# Designing a nanobody against Clostridium FlgN

The target is the flagellar protein FlgN from Clostridium, or possibly one domain of it. The site is mostly helical, with hydrophobic side chains set among many charged ones. All structures and binding effects below come from computation, and none has been measured.

Target sequence: MKEELKDIMVKEYNALKNLLNSLDKQHQLFLQNDIFALENMVKVIENNNKSIAELEVERRKLVGANSMKDIINVFKDEELENNYRDINMLLQEIKFQKDSNELLFKQGLVFTNRVLNIFSPNRNLKTYNSLGKIGR

Starting nanobody: QVQLVETGGGLVQAGGSLRLSCAASGNILSSYDVGWFRQAPGKQRELVAAIYIGGIIYYADSVKGRFTISRDNTKGSVYLQMNSLKPEDTAVYYCAAGLFLGDGVAIDYWGRGTQVTVSS

The predicted pose of the binder on its target:
């Protein structure tokens, strides 16, 4: 179990790094207003999250109801503890980047809607399903 | 700001059923993993069921085959159908949204919880 858990956590770390890289690219695409690339990035990020979810389900099947804190205290393995700490730090970076991208997206979307509504009140904006959001 | 509001808890006889609902403001279903945790008195909070981004569904072994998680993207709602309830299912059930990895450090939003009590 210990060696399998370490292997899963290394894979989780790498999958999280891929997600962070995709979120960094998403941020740059918002700044560039590249709408087609942003649509493609939605699918890339969805695939990143699917890979993370598959690994997390594997980890949960392996550890059952036990918390990682409890497992680390039982095994007292330095590599396992370092992997856990590195993943948690990476999750905080991902959360920060996601929040930053959402703020930038909302500010840009609100401005665009207001400008279009001033000049074309009958024009409806398309739905945001391709970006994973609903509504206008 | 996303807010999560749970409904559907209550008292039920063993063998009975309940359906929990979690209403969400905003576009939660496309941006987050969503799911249900529960916490019984004196125990740690545990993940019961989740729908991950990309559609992967997880159930804890203790509820597999009895509970069904689903979502309605048009309403922004998440549901937990709980059948064949047992006294050990008694807990406060919380709706959650975020990145469901590890001990929940990356979960962005928690509901206030709804009590489920299963009497023998």
């Amino acid at each position: 179990m210990k060696e399998e858990l370490k292997d899963i956590m290394v894979k989780e770390y790498n999958a999280l790094k891929n997600l962070l890289n995709s979120l960094d690219k998403q941020h740059q695409l918002f700044l560039q207003n590249d709408i087609f690339a942003l649509e493609n990035m939605v699918k890339v990020i969805e695939n990143n999250n699917k890979s993370i979810a598959e690994l997390e389900v594997e980890r949960r099947k392996l550890v059952g109801a036990n918390s990682m804190k409890d497992i680390i205290n039982v095994f007292k393995d330095e590599e396992l503890e370092n992997n856990y700490r590195d993943i948690n730090m990476l999750l905080q970076e991902i959360k920060f980047q996601k929040d930053s991208n959402e703020l930038l997206f909302k500010q840009g979307l609100v401005f665009t809607n207001r400008v279009l509504n001033i000049f074309s009140p009958n024009r409806n904006l398309k739905t945001y399903n391709s970006l994973g959001k609903i509504g206008r | 700001q996303v807010q999560l509001v749970e409904t559907g808890g209550g008292l039920v006889q063993a063998g009975g059923s309940l359906r929990l609902s979690c209403a969400a403001s905003g576009n939660i279903l496309s941006s987050y993993d969503v799911g249900w945790f529960r916490q019984a008195p004196g125990k740690q909070r545990e993940l019961v069921a989740a729908i991950y981004i990309g559609g992967i569904i997880y159930y804890a072994d203790s509820v597999k085959g009895r509970f069904t998680i689903s979502r309605d993207n048009t309403k922004g709602s998440v549901y937990l159908q709980m059948n064949s309830l047992k006294p050990e299912d008694t807990a406060v059930y919380y709706c959650a949204a975020g990145l469901f990895l590890g001990d929940g450090v990356a979960i962005d939003y928690w509901g206030r919880g709804t009590q489920v009590t299963v009497s023998s």

Numbering runs sequentially along each chain and follows no antibody scheme. Each mutant is built on, and compared with, the reference: the best design so far.

## CDR3 and the target's leucines

The first mutant has methionine in place of Phe100, a CDR3 residue that only grazes the target's Glu56. The result is a predicted gain, and this becomes the reference. Met100 lies against the target's Leu16 and Leu91, while binder Tyr52 gains a hydrogen bond to Glu56. A flexible chain probably reaches these leucines more easily than a rigid ring.

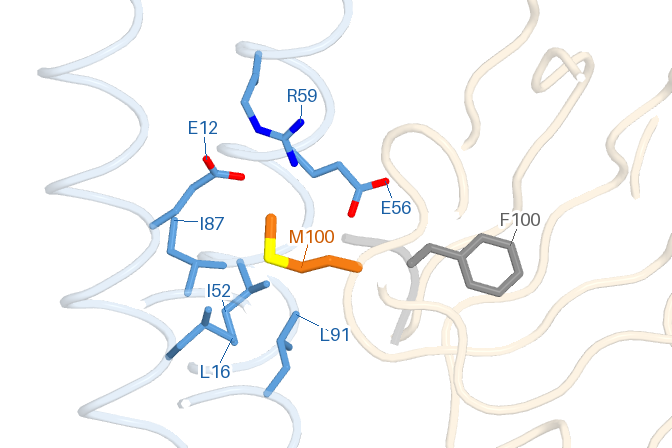
Methionine in place of Phe100 near target Leu16, Glu56 and Leu91, with the old side chain gray, the new one orange and target residues blue. Dashes in these pictures mark polar contacts in a single prediction; the description keeps to bonds found in a majority of the models.

## The CDR2 tip and the lysines around the site

Next is phenylalanine in place of Gly54, which lightly brushes the target's Lys50. Computed binding goes down. The ring rests on target Glu46 and Lys50, but the pose shifts, and binder Tyr52 and Leu101 lose their hydrogen bonds to Glu56. Making room for it seems to cost more than it returns.

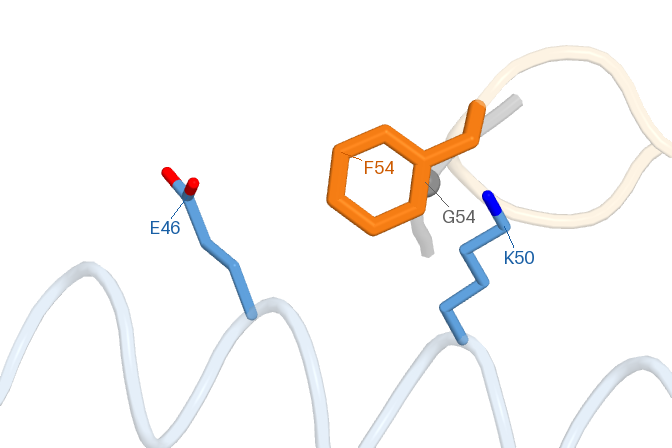
Phenylalanine in place of Gly54, with target Glu46 and Lys50.

Another mutant puts aspartate in place of Gly54, beside the same target lysine. The predicted loss is large. No reliable pose emerges, so contacts cannot explain it, but a nearby opposite charge is evidently no guarantee of a gain.

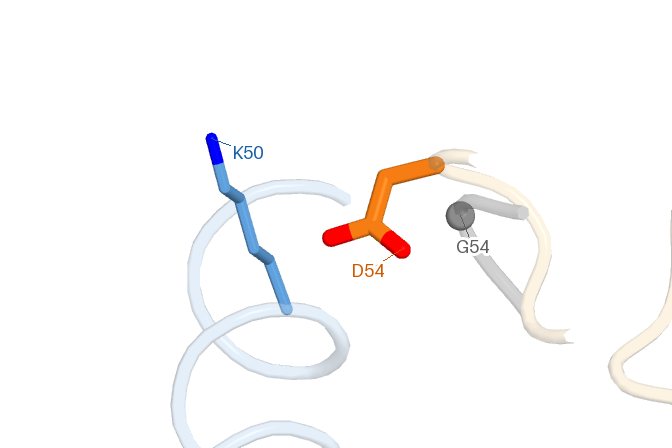
Aspartate in place of Gly54, with target Lys50.

Two edits come together: phenylalanine in place of Tyr32, which skims target Lys98, and serine in place of Asp108, which sits against target Lys95. The pair underperforms in silico. Phe32 settles on Lys98, Ser108 hardly reaches Lys95, and the pose moves, breaking binder Leu101's backbone hydrogen bond to Glu56. Removing an acid beside lysines may be the cost, though neither edit is tested alone.

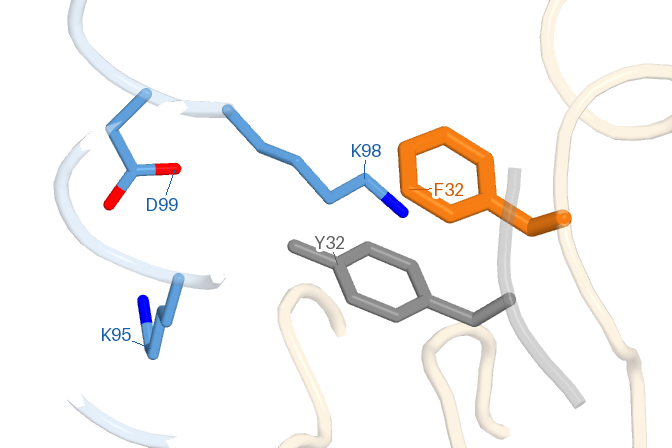
Phenylalanine in place of Tyr32, with target Lys95, Lys98 and Asp99.

Back in CDR2, leucine in place of Ile53, which contacts target Asn49, comes with alanine in place of Gly54, next to Lys50. The combination is predicted to be harmless, with no gain, so the reference stays. Leu53 loosens against Asn49 while Ala54 meets Lys50. A methyl group apparently fits at 54, at least in this pairing.

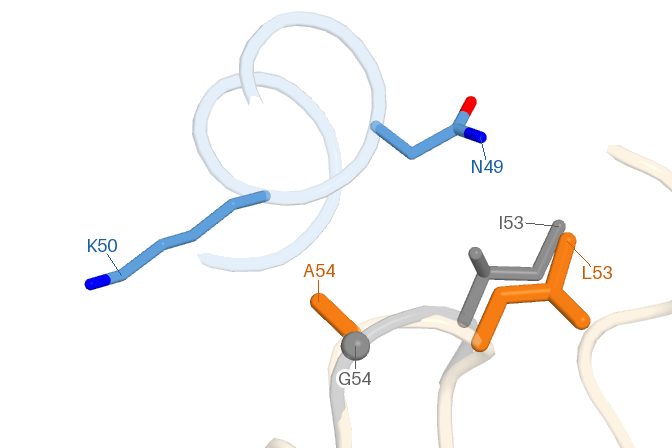
Leucine in place of Ile53 and alanine in place of Gly54, with target Asn49 and Lys50.

Isoleucine in place of Gly54, again by target Lys50, is paired with leucine in place of Tyr109, which has no stable target contact. Computed binding falls sharply, and the complex cannot be placed with confidence. Either edit could be responsible, although the results so far suggest that 54 accepts little beyond a methyl.

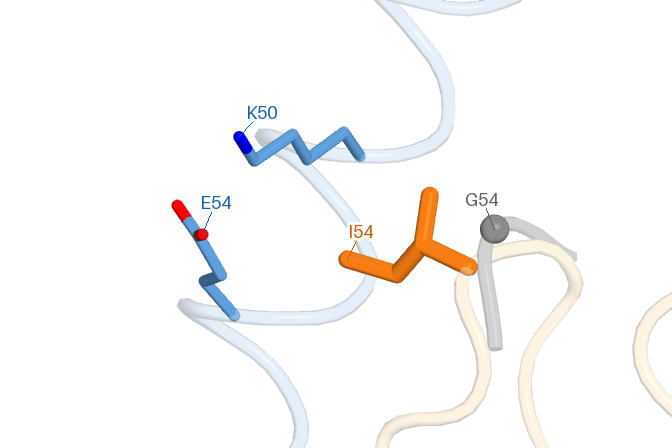
Isoleucine in place of Gly54, with target Lys50 and Glu54.

## CDR3 near the target's Tyr84

Now take tyrosine in place of Gly102, whose backbone hydrogen-bonds to the target's Glu56 and Arg60. This is predicted to improve binding greatly, and it becomes the reference. Tyr102 keeps both backbone bonds, adds hydrogen bonds to target Glu12 and Arg59, and nestles against those two plus Met68, Tyr84 and Ile87.

The pose adjusts: binder Leu101 gains packing on the target's Ile52, Glu56 and Leu91, while CDR2 gives up contacts with Glu56 and Asn49. Tyrosine likely fills a pocket that glycine leaves empty, its ring suiting the hydrophobic lining and its hydroxyl the charged residues.

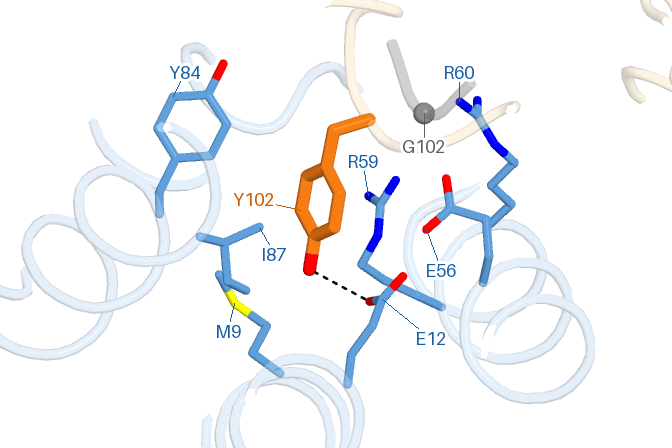
Tyrosine in place of Gly102, with target Glu12, Glu56, Arg59, Arg60, Tyr84 and Ile87.

## CDR1 and the CDR2 flanks

Asparagine in place of Val34 alters a CDR1 residue with no lasting target contact. Computed binding holds level, and the edit is not kept. Asn34 makes no steady contact either, which probably explains the indifference, though binder Ile53 returns to target Asn49.

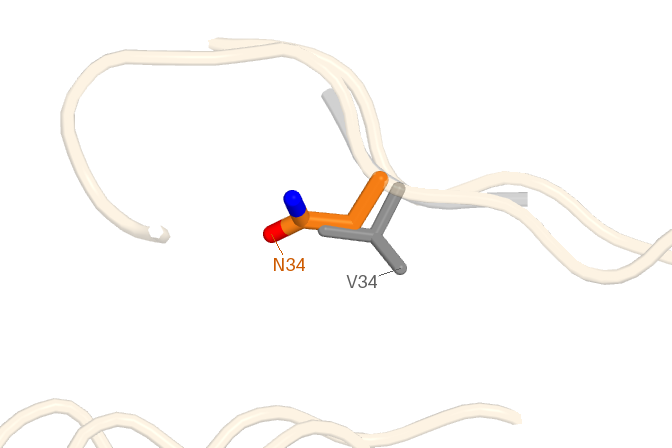
Asparagine in place of Val34, with no target residue close enough to draw.

Valine in place of Tyr58 changes a residue that lies against the target's Arg60. The mutant underperforms badly in silico. Val58 scarcely reaches target Val57 and Arg60, and Arg60 also loses its packing with binder Leu47 and its bond to Tyr102's backbone. The broad ring probably holds the arginine where these other partners can use it.

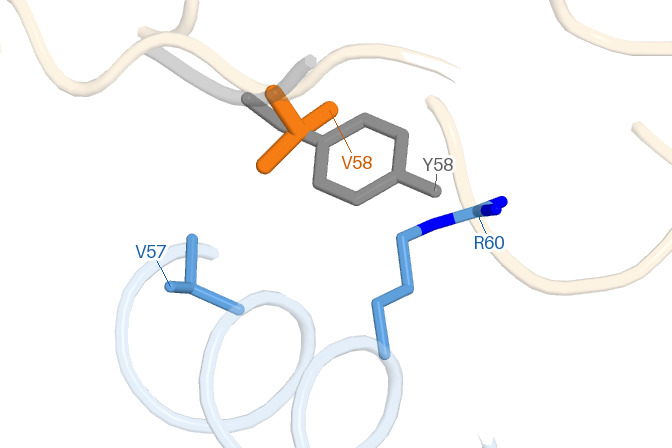
Valine in place of Tyr58, with target Val57 and Arg60.

With asparagine in place of Tyr52, the edit falls on a residue covering target Ala53 and Val57. It is predicted to be very harmful. Asn52 only brushes Ala53 and Glu56, the pose shifts, and binder Ser31, Leu47 and Ile56 lose contacts. A short polar side chain seems a poor cover for this nonpolar stretch of helix.

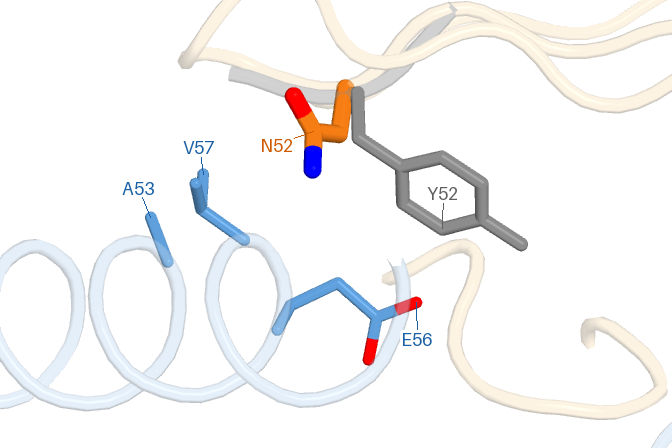
Asparagine in place of Tyr52, with the old binder laid onto the new pose beside target Ala53, Glu56 and Val57.

Then comes valine in place of Ile53, which at this point just grazes target Lys133. Predicted binding is about the same, and the reference stands. Val53 has no steady contact and binder Ser31 leaves Lys133, suggesting that this edge contributes little.

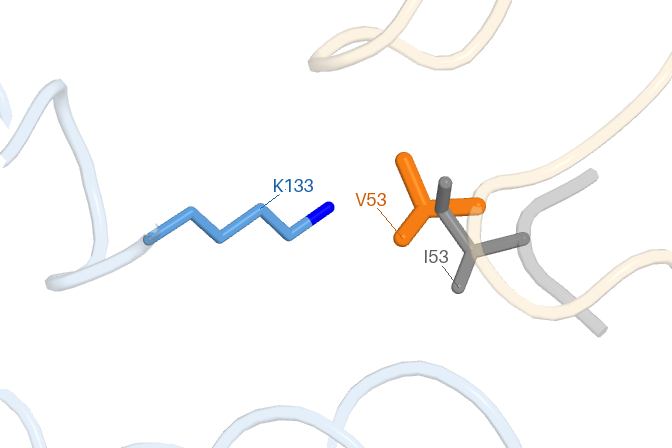
Valine in place of Ile53, with target Lys133.

Aspartate in place of Asn27 edits a CDR1 residue that does not regularly meet the target. There is no clear predicted gain or loss, so it is set aside. Asp27 does reach target Arg136, but such a peripheral contact may be too exposed to matter.

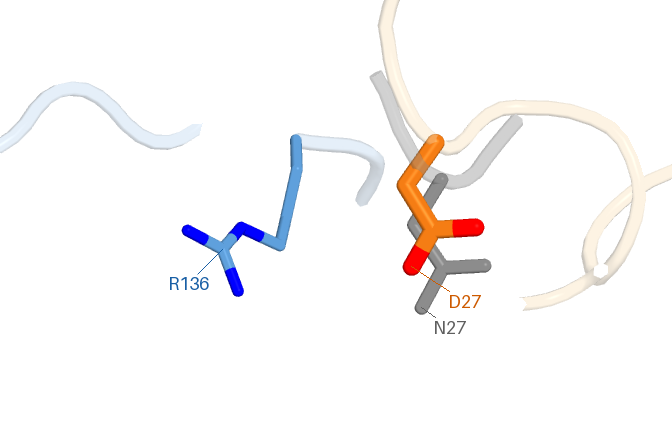
Aspartate in place of Asn27, with target Arg136.

## CDR3 along the target helices

One mutant combines valine in place of Leu101, which contacts the target's Ile52, Glu56 and Leu91, with glutamate in place of Asp103, which hydrogen-bonds to target Tyr84. It outperforms the reference in silico and replaces it. Val101 keeps Glu56 and Leu91 but drops Ile52. Glu103 keeps the hydrogen bond and also leans on Tyr84, while binder Ala106 gains a backbone bond to target Lys98. A smaller hydrophobe and a longer acid may seat the loop better, but the credit cannot be divided.

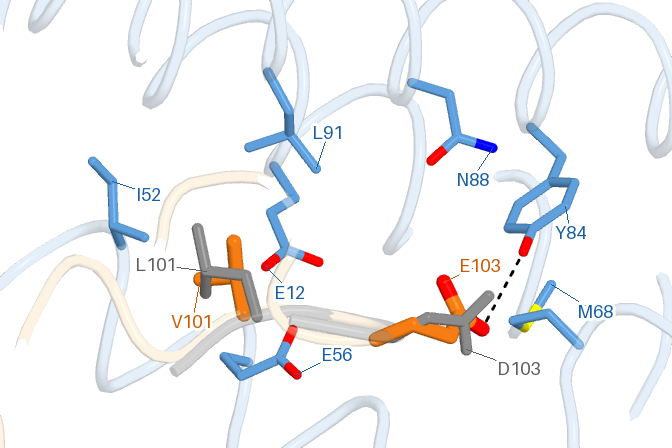
Valine in place of Leu101 and glutamate in place of Asp103, with target Ile52, Glu56, Tyr84 and Leu91.

Next, tyrosine in place of Ala106 changes the residue whose backbone now bonds to target Lys98. It is predicted to impair binding severely. Tyr106 lies on target Leu91 and Gln92, and binder Ile53 and Glu103 gain contacts. However, the Lys98 bond disappears, binder Tyr102 loses Glu12 and Leu47 loses Arg60. The extra bulk probably pushes the loop off better contacts.

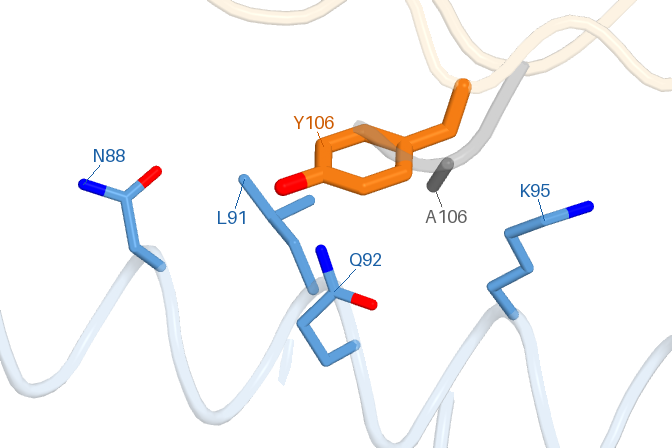
Tyrosine in place of Ala106, with target Asn88, Leu91, Gln92 and Lys95.

Consider serine in place of Tyr102, which hydrogen-bonds to target Glu12 and fills the space among Arg59, Met68, Tyr84, Ile87 and Leu91. Computed binding goes down steeply. Ser102 retains the backbone bonds and finds target Asn88, but the ring's packing is gone, and binder Leu99, Glu103 and Ala106 lose contacts. As with glycine, a small residue apparently leaves the pocket unfilled.

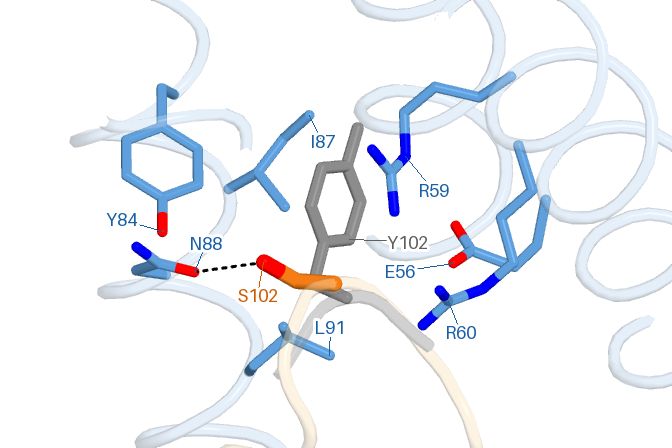
Serine in place of Tyr102, with target Glu56, Arg59, Arg60, Tyr84, Ile87 and Asn88.

## What FlgN wants from a binder

The best design carries Met100, Val101, Tyr102 and Glu103. It is predicted to bind far better than the start, with a confidently modelled interface.

Final nanobody: QVQLVETGGGLVQAGGSLRLSCAASGNILSSYDVGWFRQAPGKQRELVAAIYIGGIIYYADSVKGRFTISRDNTKGSVYLQMNSLKPEDTAVYYCAAGLMVYEGVAIDYWGRGTQVTVSS

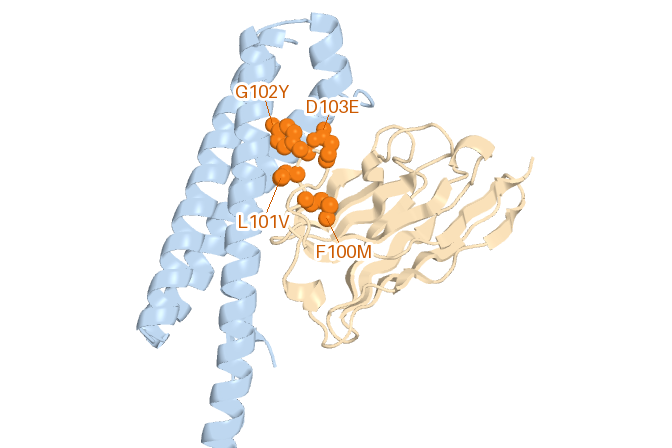
The final complex, with the target pale blue, the binder pale orange and the changed side chains as orange spheres.

Above all, the predictions favor tyrosine at binder position 102, with its side chain between the target's Glu12 and Tyr84 and its backbone bonded to Glu56 and Arg60. They also favor keeping the aromatic rings of binder Tyr52 and Tyr58 over target Ala53, Val57 and Arg60.

In the final model, binder Leu99, Val101 and Val105 cover the hydrophobic strip formed by target Leu19, Ile52, Leu91 and Ile94. Methionine is preferred to phenylalanine at 100, although it is not among the final steady contacts. Binder Glu103 pairs with target Tyr84, and Asp108 forms salt bridges with target Lys95 and Lys98 despite the nearby Asp99. Support for these two acids comes from their contacts and from double edits only.

The predictions argue against anything larger than alanine at binder position 54, a bulky ring at 106, and small replacements for the tyrosines at 52, 58 and 102. The edits tried at 27, 34 and 53 make little computed difference.